Side-chain edits in an antibody Fv directed at a DUF1617 family protein

The target, a DUF1617 family protein from Bacillaceae or one domain of it: MFKIKNVYLKEAAELLFNLTLKGKQSRHRTKLVNIMSDRLKEVEEQRVKLAKEYSYVDEKGNPKEENGRFQIEDHVGFQNEVEELFNEHLVVEGEDNRIMLQTVADALLKTDEEFSGQEAQVYDYLCQQFEDAK

The starting Fv, with heavy and light chains each numbered sequentially: VH: EVQLLESGGGLVQPGGSLRLSCAASGFLLRYDDTAWVRQAPGKGLEWVSLLTAAGDKAYYADSVKGRFTISRDNSKNTLFLQMNRLRVEDTAVYFCVRLEYEGGAETQLWGRGTLVTVSS VL: DIQMTQSPSTLSASVGDRVTMTCRASQTEYIYVAWYQQKPGKAPKLLIYQNSKLTSGIPSRFSGSGSGTEFTLTISSLQPDDVATYYCQQEPNWWTFGLGTKVEIK

Predicted complex (target, then binder):
Amino acid sequence: MFKIKNVYLKEAAELLFNLTLKGKQSRHRTKLVNIMSDRLKEVEEQRVKLAKEYSYVDEKGNPKEENGRFQIEDHVGFQNEVEELFNEHLVVEGEDNRIMLQTVADALLKTDEEFSGQEAQVYDYLCQQFEDAK
Amino acid sequence: EVQLLESGGGLVQPGGSLRLSCAASGFLLRYDDTAWVRQAPGKGLEWVSLLTAAGDKAYYADSVKGRFTISRDNSKNTLFLQMNRLRVEDTAVYFCVRLEYEGGAETQLWGRGTLVTVSS
Amino acid sequence: DIQMTQSPSTLSASVGDRVTMTCRASQTEYIYVAWYQQKPGKAPKLLIYQNSKLTSGIPSRFSGSGSGTEFTLTISSLQPDDVATYYCQQEPNWWTFGLGTKVEIK
């Protein structure tokens, strides 16, 4: 099974999206990027839910919000919950995804594209996660 | 490289209009809240507007409400500030800012700013 | 409406001095403060977030402390490169900045 921490999803999806691929490799890369993007949407929804839970309440008992920002009461508690959320993993598994994961792993390992700085760190992380999934 | 680059500033007469652009590179704007902050010459920082990551809610400082519009074009990865009915007191350097969560805390990436001068 | 009051407005010190500046919040319910350094013609640079957490790449001579309504930024040994204006901001209320403390070398 393939695992990736939520905190890396954004950069991983961007790196994979920018790979120059065609045919089956492109279709399978796009499928994995879509899975990661859907998880990013879920993570943001959960972060907002946490913000509401840790906010002051207004006169009506609703989470207090000012100009689009929730007024956090317990900053330490909120920070700890968000850190836990971002350290959780997206898990991609099952026979239906096996060929997709193999195709993307092969494409990523054999790319001629050069990576530097933060992108190189994300590349190394992705490669390790694919290797660990074998 | 991760950066924000503002453009579109310049000299404009009171009552005029101007559109600022903020191009993002190295990340996608659609995943983060973004804001405009301005600084009048020799003065402090003043928040102007915020757009949520989803792009469905926009917020404005009282001093610009009804005159300024924040927007984003995801296909161009670019944030905009449409400024109408400009006043002399709108003269400032305008910064584009990305609000990102890192380890449970909000952090920011600032652009270099673009100067808007409103003068007759 | 939350206000952040910074003092002093201007601070002069010698190279090597310990420098302390303060920021007061008008309310007690928001106890997290960020500190920024801004040099002329440049964008603000985040130094400290969540009262005391040092941003990656910022020299360790910078530190933040405080709770309740009073927060401080300290430069343990002032360097020429530290000549700048310093702003506090109440987190997460991104619209609330102090007016700044300008730091100069004597």

The site combined several helices with a loop running from Lys64 to Glu73. At the outset, heavy CDR-H1 lay against target Lys10, Glu14 and Leu40, and heavy Tyr101 against target Arg47. Both chains met the target loop, where Arg69 formed salt bridges with heavy Asp33 and Glu106, and the light chain also reached target Tyr56, His75 and Gln79. All structures and binding outcomes described here were computed, and none was measured. Each mutant was compared with the baseline, the best design up to that point.

Mutant 1. The predicted effect of heavy G104V with light W95H was to lower affinity. Light Trp95, in CDR-L3, had rested against target Asn67 and Arg69, while heavy Gly104 grazed the helix bearing target Gln79. The mutant had no reliable pose, so a smaller ring at one position and crowding at the other remained only possible causes.

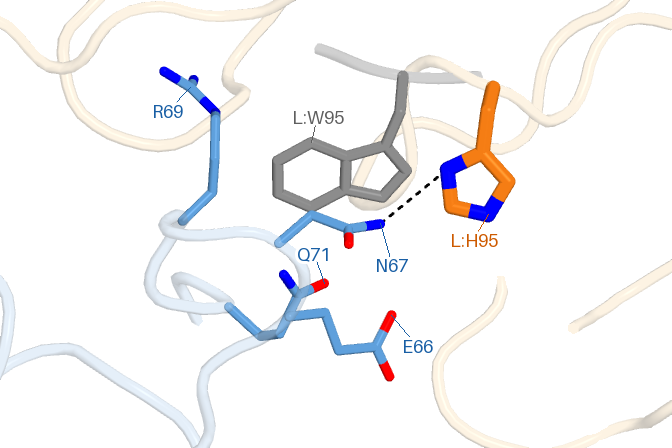
Light W95H near target Glu66, Asn67, Arg69 and Gln71, with the old side chain gray, the new one orange and target residues blue. Dashes in these pictures mark polar contacts in a single prediction; some don't hold up in repeat predictions, and the text doesn't count them.

Mutant 2. The heavy G26H and Y31D variant probably bound worse, according to the prediction. Heavy Gly26 had only skimmed target Glu14, but heavy Tyr31 had packed against target Lys10 and Leu40. A short, charged aspartate would cover that greasy surface poorly, although no dependable pose emerged to confirm this.

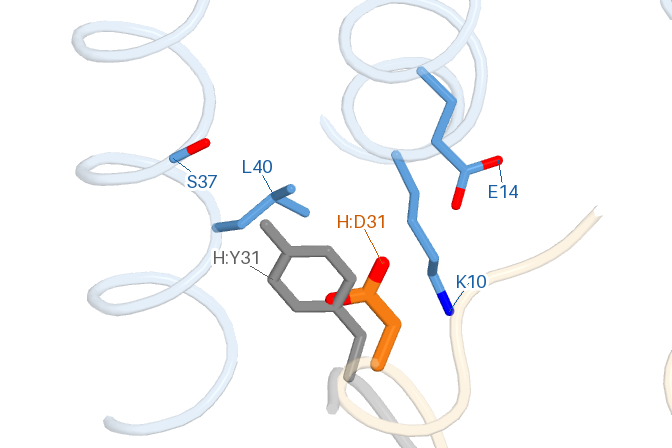
Heavy Y31D, laid onto the earlier design's pose, near target Lys10, Glu14, Ser37 and Leu40.

Mutant 3. Heavy L28N, Y59S and G104N were together expected to lower affinity. Heavy Leu28 had lain against target Glu14, and heavy Tyr59, in CDR-H2, against target Asn67 and Gly68. Smaller polar residues plausibly gave up both packing surfaces, but the mutant could not be placed with confidence.

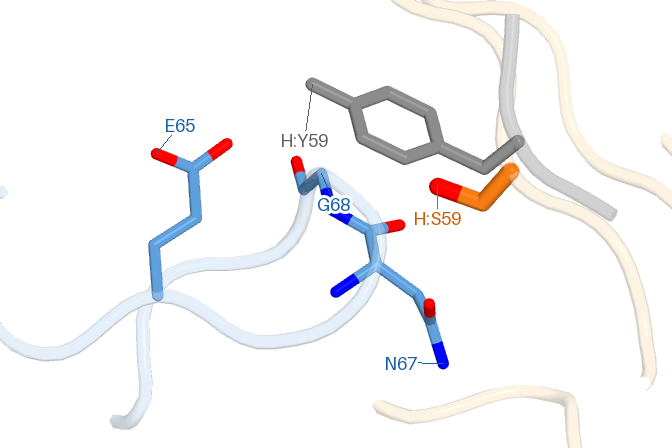
Heavy Y59S, superimposed on the earlier design's pose, near target Glu65, Asn67 and Gly68.

Mutant 4. With heavy Y31L and G103Y in place, predicted binding stayed about level. Heavy Leu31 kept target Leu40 and exchanged Lys10 for Ser37, while heavy Tyr103 added packing against target Glu83 and Phe86. Backbone hydrogen bonds to target Glu14 and Tyr56 disappeared as others formed to Asn18 and Ser37. Gains and losses may have cancelled, and the starting design remained the baseline.

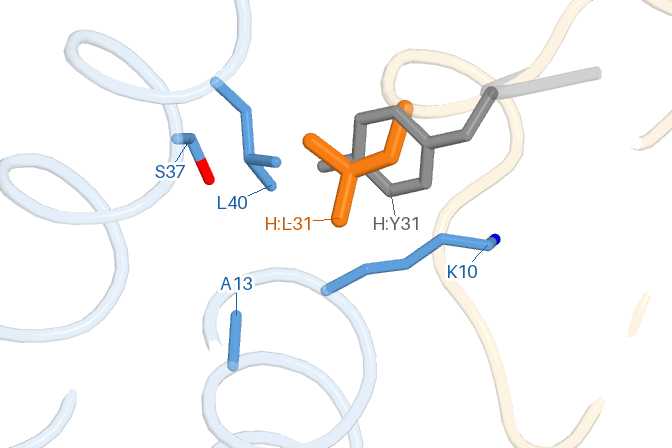
Heavy Y31L near target Lys10, Ala13, Ser37 and Leu40.

Mutant 5. Heavy L99V and Y101S with light Y32K yielded a binder predicted to grip less firmly than the baseline. Heavy Tyr101 had packed against and hydrogen-bonded to target Arg47, and light Tyr32 had leaned on target His75. Removing both rings was a likely cost, though the pose was too uncertain to show it.

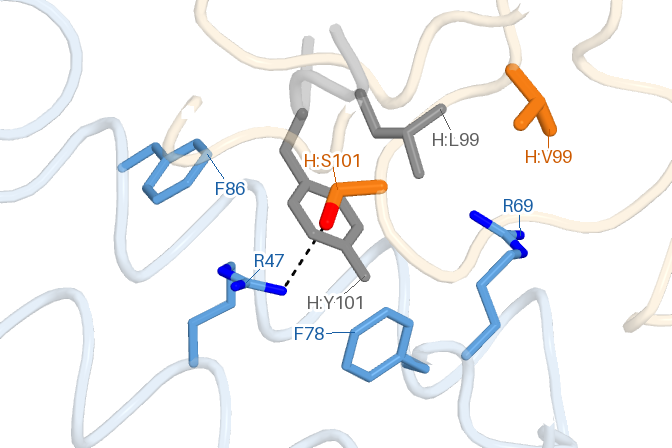
Heavy Y101S and L99V near target Arg47, Arg69, Phe78 and Phe86.

Mutant 6. Heavy L28D and G103A with light Y32E were flagged for a possible loss of affinity in the prediction. Carboxylates replaced the side chains that had packed against target Glu14 and His75, and heavy Asp28 might have been repelled by Glu14. No trustworthy pose was available to test that idea.

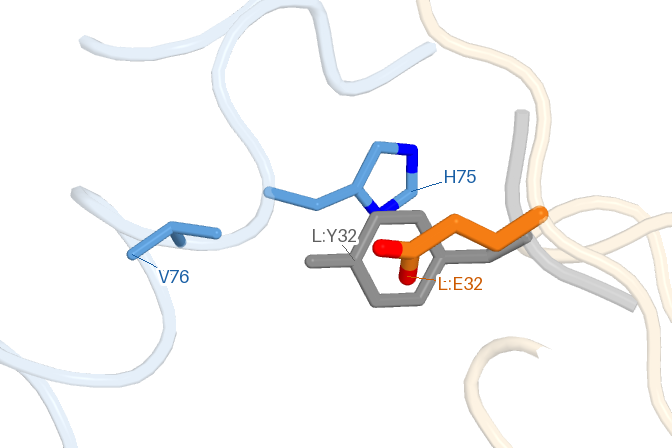
Light Y32E, laid onto the earlier design's pose, near target His75 and Val76.

Mutant 7. The predicted effect of heavy T52R and E102K with light N93A was to raise affinity greatly. Heavy Thr52 had made no steady contact, whereas the longer Arg52 formed a salt bridge with target Glu44 and a hydrogen bond to the backbone of target Gly68, despite lying near the positive Arg47. Heavy Lys102 only brushed target Gln118, and light Ala93 target Glu66. The arginine's link between helix and loop was the most visible explanation, but it was not tested alone. All three edits entered the baseline.

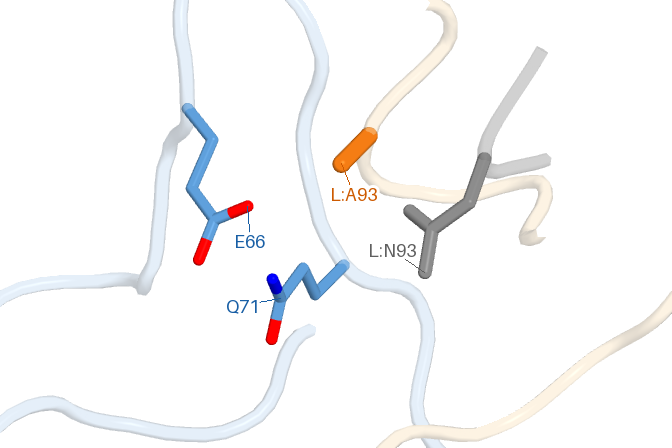
Light N93A near target Glu66 and Gln71.

Mutant 8. The variant with heavy F27L and Y101F and light Y30D probably bound about equally, as modelled. Heavy Phe101 preserved the packing on target Arg47 and Phe78, suggesting that the ring sufficed in this setting. Light Asp30 traded packing on target Tyr56 and Gln71 for a backbone hydrogen bond to Tyr56, and heavy residue 27 remained peripheral. The edits were not kept.

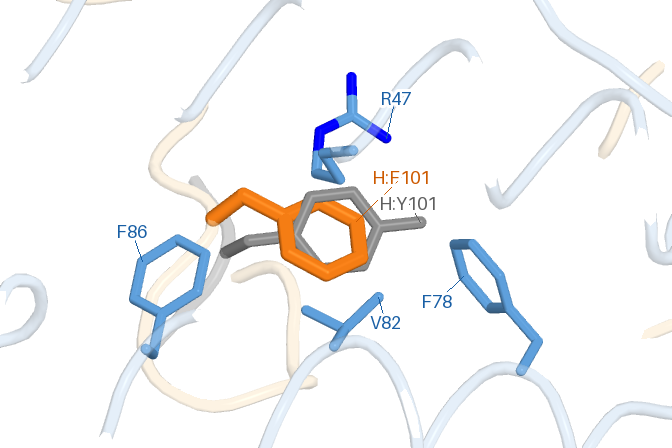
Heavy Y101F near target Arg47, Phe78, Val82 and Phe86.

Mutant 9. Heavy Y59F with light Y32R was expected to lower affinity sharply. Heavy Phe59 still covered target Asn67 and Gly68 but lacked the hydroxyl that had bonded to target Glu65. Light Arg32 stayed on target His75 and added a hydrogen bond, while heavy Leu28 lost its packing on target Glu14 and light Gln50 its bond to target Gln79. These modest changes did not fully explain so large a fall.

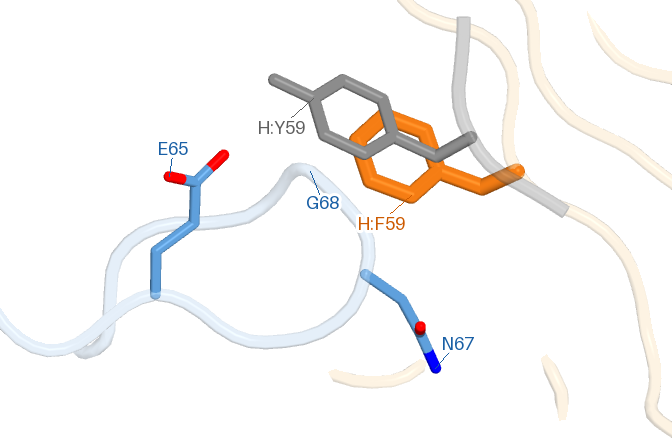
Heavy Y59F near target Glu65, Asn67 and Gly68.

Mutant 10. With heavy L99I and light Y49T in place, predicted binding rose. Neither heavy Ile99, in CDR-H3, nor light Thr49, in the framework, held a steady target contact. Elsewhere, heavy Tyr31 spread onto target Ala13 and Glu14, and heavy Tyr101 bonded to target Arg69, although light Gln50 released target Gln79. The benefit was presumably indirect, perhaps through the seating of the binding loops. Both edits joined the baseline.

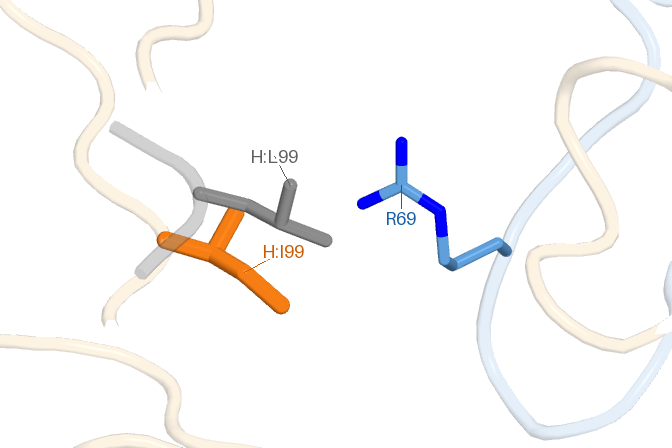
Heavy L99I near target Arg69.

Mutant 11. Heavy Y101F with light Y30N and T49Y yielded a binder predicted to hold the target less firmly. Heavy Phe101 packed against target Arg47 and Arg69 but could not keep the hydrogen bond to Arg69, which tyrosine had not been making when mutant 8 tolerated the same edit. Light Asn30 and the restored Tyr49 made no steady contact, and light Gln50 left target His75. Either the missing hydroxyl or the reversion could have contributed.

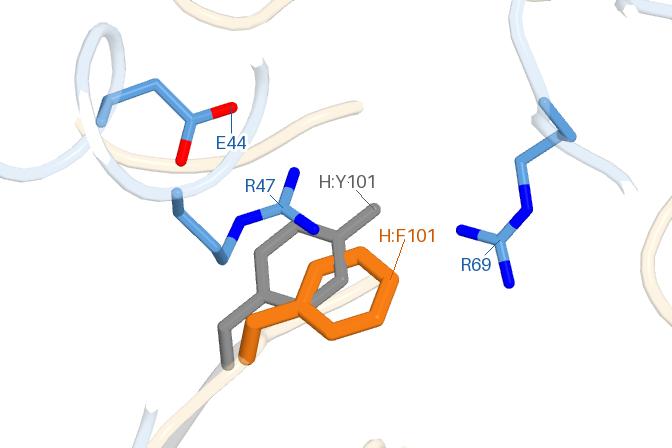
Heavy Y101F near target Glu44, Arg47 and Arg69.

Mutant 12. Heavy Q108E with light P92F drew a flag for possible loss of predicted affinity. Light Pro92 had fitted against target Arg69, Phe70 and Gln71, with a backbone hydrogen bond to Arg69. Light Phe92 lost both interactions with Arg69, while heavy residue 108 made no steady contact in either form. Proline's rigidity may have held CDR-L3 in a shape suited to the target loop.

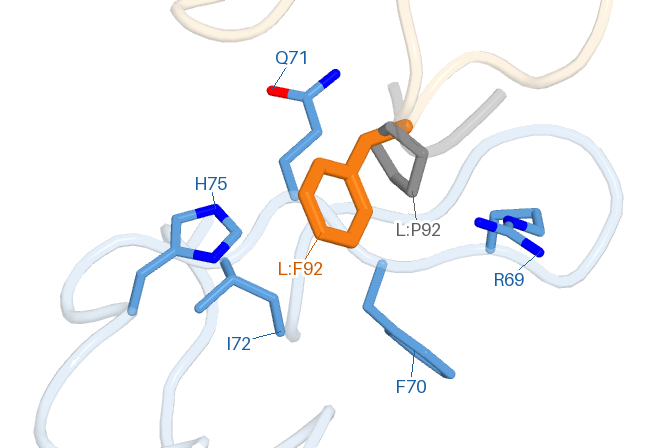
Light P92F near target Arg69, Phe70, Gln71, Ile72 and His75.

Mutant 13. The predicted effect of heavy Y31G with light P92I was to lower affinity steeply. Heavy Tyr31 had covered target Lys10, Ala13, Glu14, Ser37 and Leu40 and hydrogen-bonded to Ser37; glycine retained none of this. Light Ile92 kept target Gln71 and reached His75 but lost Arg69 and Phe70, and the bridge from heavy Arg52 to target Glu44 broke. Two separate anchors appeared to have weakened at once.

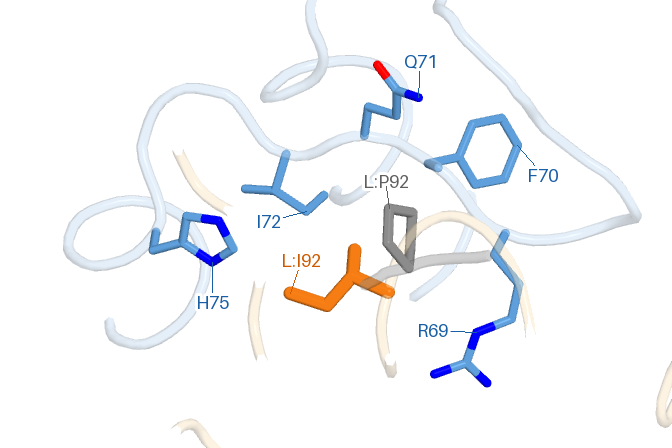
Light P92I near target Arg69, Phe70, Gln71, Ile72 and His75.

Mutant 14. The heavy Y31L and E106L variant probably bound far worse, by the computed comparison. Heavy Leu31 lost the packing on target Ala13 and Glu14 and the bond to Ser37, and heavy Leu106 abolished a salt bridge with target Arg69. Because Y31L had been tolerated in mutant 4, suspicion fell on the lost charge pair, although the baseline and the accompanying edit had differed there.

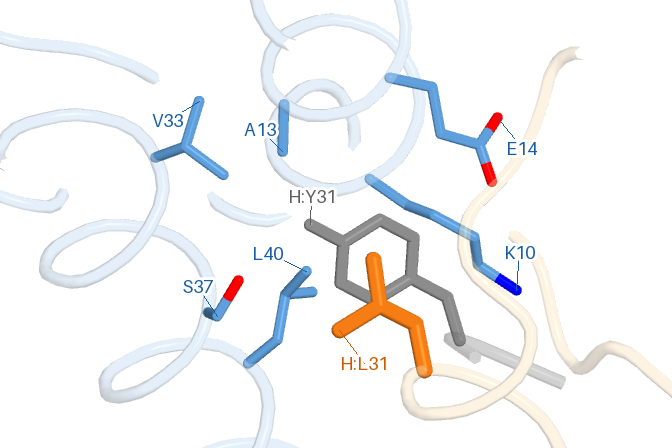
Heavy Y31L near target Lys10, Ala13, Glu14, Val33, Ser37 and Leu40.

Mutant 15. Heavy Y31F and A54V with light W94G were expected to leave affinity roughly intact. Heavy Phe31 kept most of the tyrosine's packing, and heavy Arg30 took up a hydrogen bond to target Ser37. Heavy Val54 newly packed against target Lys41, Glu44 and Glu45, perhaps offsetting the loss of light Trp94 from target Arg69. The baseline was unchanged.

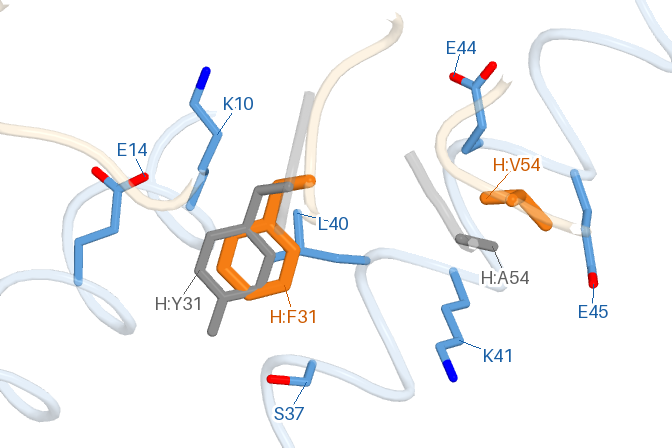
Heavy Y31F and A54V near target Lys10, Glu14, Ser37, Leu40, Lys41, Glu44 and Glu45.

Mutant 16. With light Y30N and W95F in place, modelled binding stayed about level. Light Tyr30 had only grazed target Gln71, whereas Asn30 made a backbone hydrogen bond to it and packed against target Tyr56. Light Phe95 gave up the tryptophan's contacts with target Glu66 and Asn67, which were apparently dispensable or compensated. Neither edit was retained.

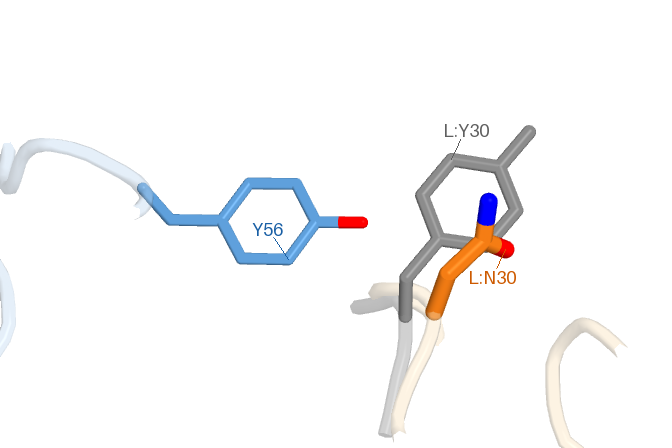
Light Y30N near target Tyr56.

Mutant 17. Heavy Y31W and Y59S with light Y30G yielded a binder predicted to grip much less firmly. Heavy Trp31 lost target Glu14 and Ser37, suggesting that the larger ring fitted less well. Heavy Ser59 exchanged packing on target Gly68 for a hydrogen bond to its backbone, light Gly30 made only glancing contact, and light Pro92 slipped off target Phe70. The loss could not be assigned to one edit.

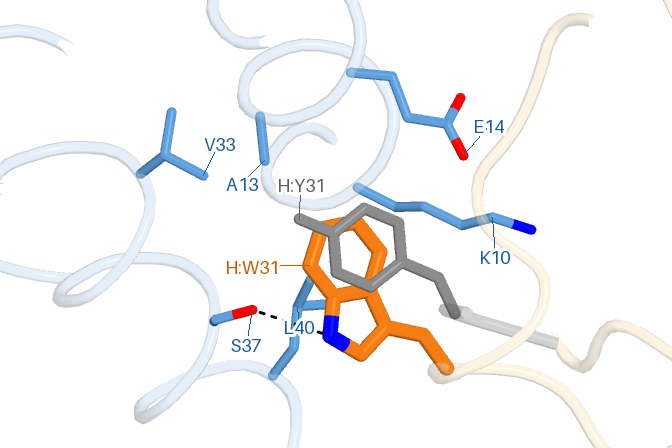
Heavy Y31W near target Lys10, Ala13, Glu14, Val33, Ser37 and Leu40.

The best design overall was mutant 10, which carried heavy T52R, L99I and E102K with light Y49T and N93A. Its interface was modelled with confidence, and it was predicted to bind far better than the starting Fv.

Its sequences were: VH: EVQLLESGGGLVQPGGSLRLSCAASGFLLRYDDTAWVRQAPGKGLEWVSLLRAAGDKAYYADSVKGRFTISRDNSKNTLFLQMNRLRVEDTAVYFCVRIEYKGGAETQLWGRGTLVTVSS VL: DIQMTQSPSTLSASVGDRVTMTCRASQTEYIYVAWYQQKPGKAPKLLITQNSKLTSGIPSRFSGSGSGTEFTLTISSLQPDDVATYYCQQEPAWWTFGLGTKVEIK

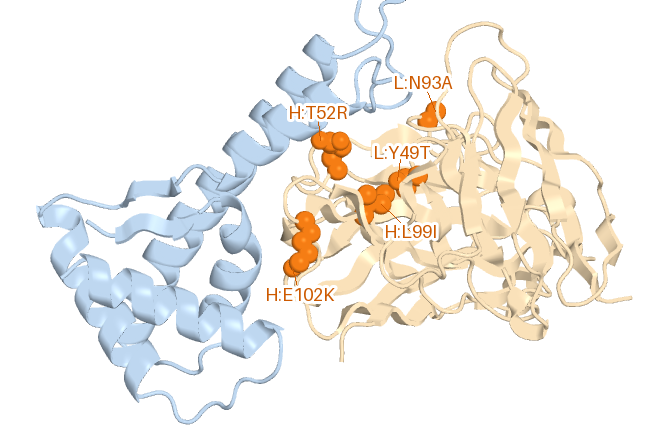
The final complex, with the target pale blue, the binder pale orange and side chains that differ from the start shown as orange spheres.

Since edits always came in groups, the preferences of this target were inferred from combinations. On the helices, the predictions favored tyrosine, or possibly phenylalanine, at heavy 31 over target Lys10, Ala13 and Leu40, with leucine at heavy 28 against target Glu14 and Phe17. They also favored complementary charges: heavy Asp32 and Glu100 at target Lys10, heavy Lys102 at target Glu11 (a bridge seen in the final model), and heavy Arg52 at target Glu44.

Along the target loop, the predictions favored surrounding Arg69 with an acid at heavy 106, a tyrosine at heavy 101 that also covered target Arg47, and proline at light 92. Tyrosines suited heavy 59, against target Asn67 and Gly68, and light 32, against target His75. Light 30 and 94 allowed more variation, as did phenylalanine at light 95. The changes to avoid, each found only in mutants predicted to bind worse, were glycine, aspartate or tryptophan at heavy 31, small polar residues at heavy 28 or 101, charge at light 32, and the replacement of heavy Tyr59, heavy Glu106 or light Pro92.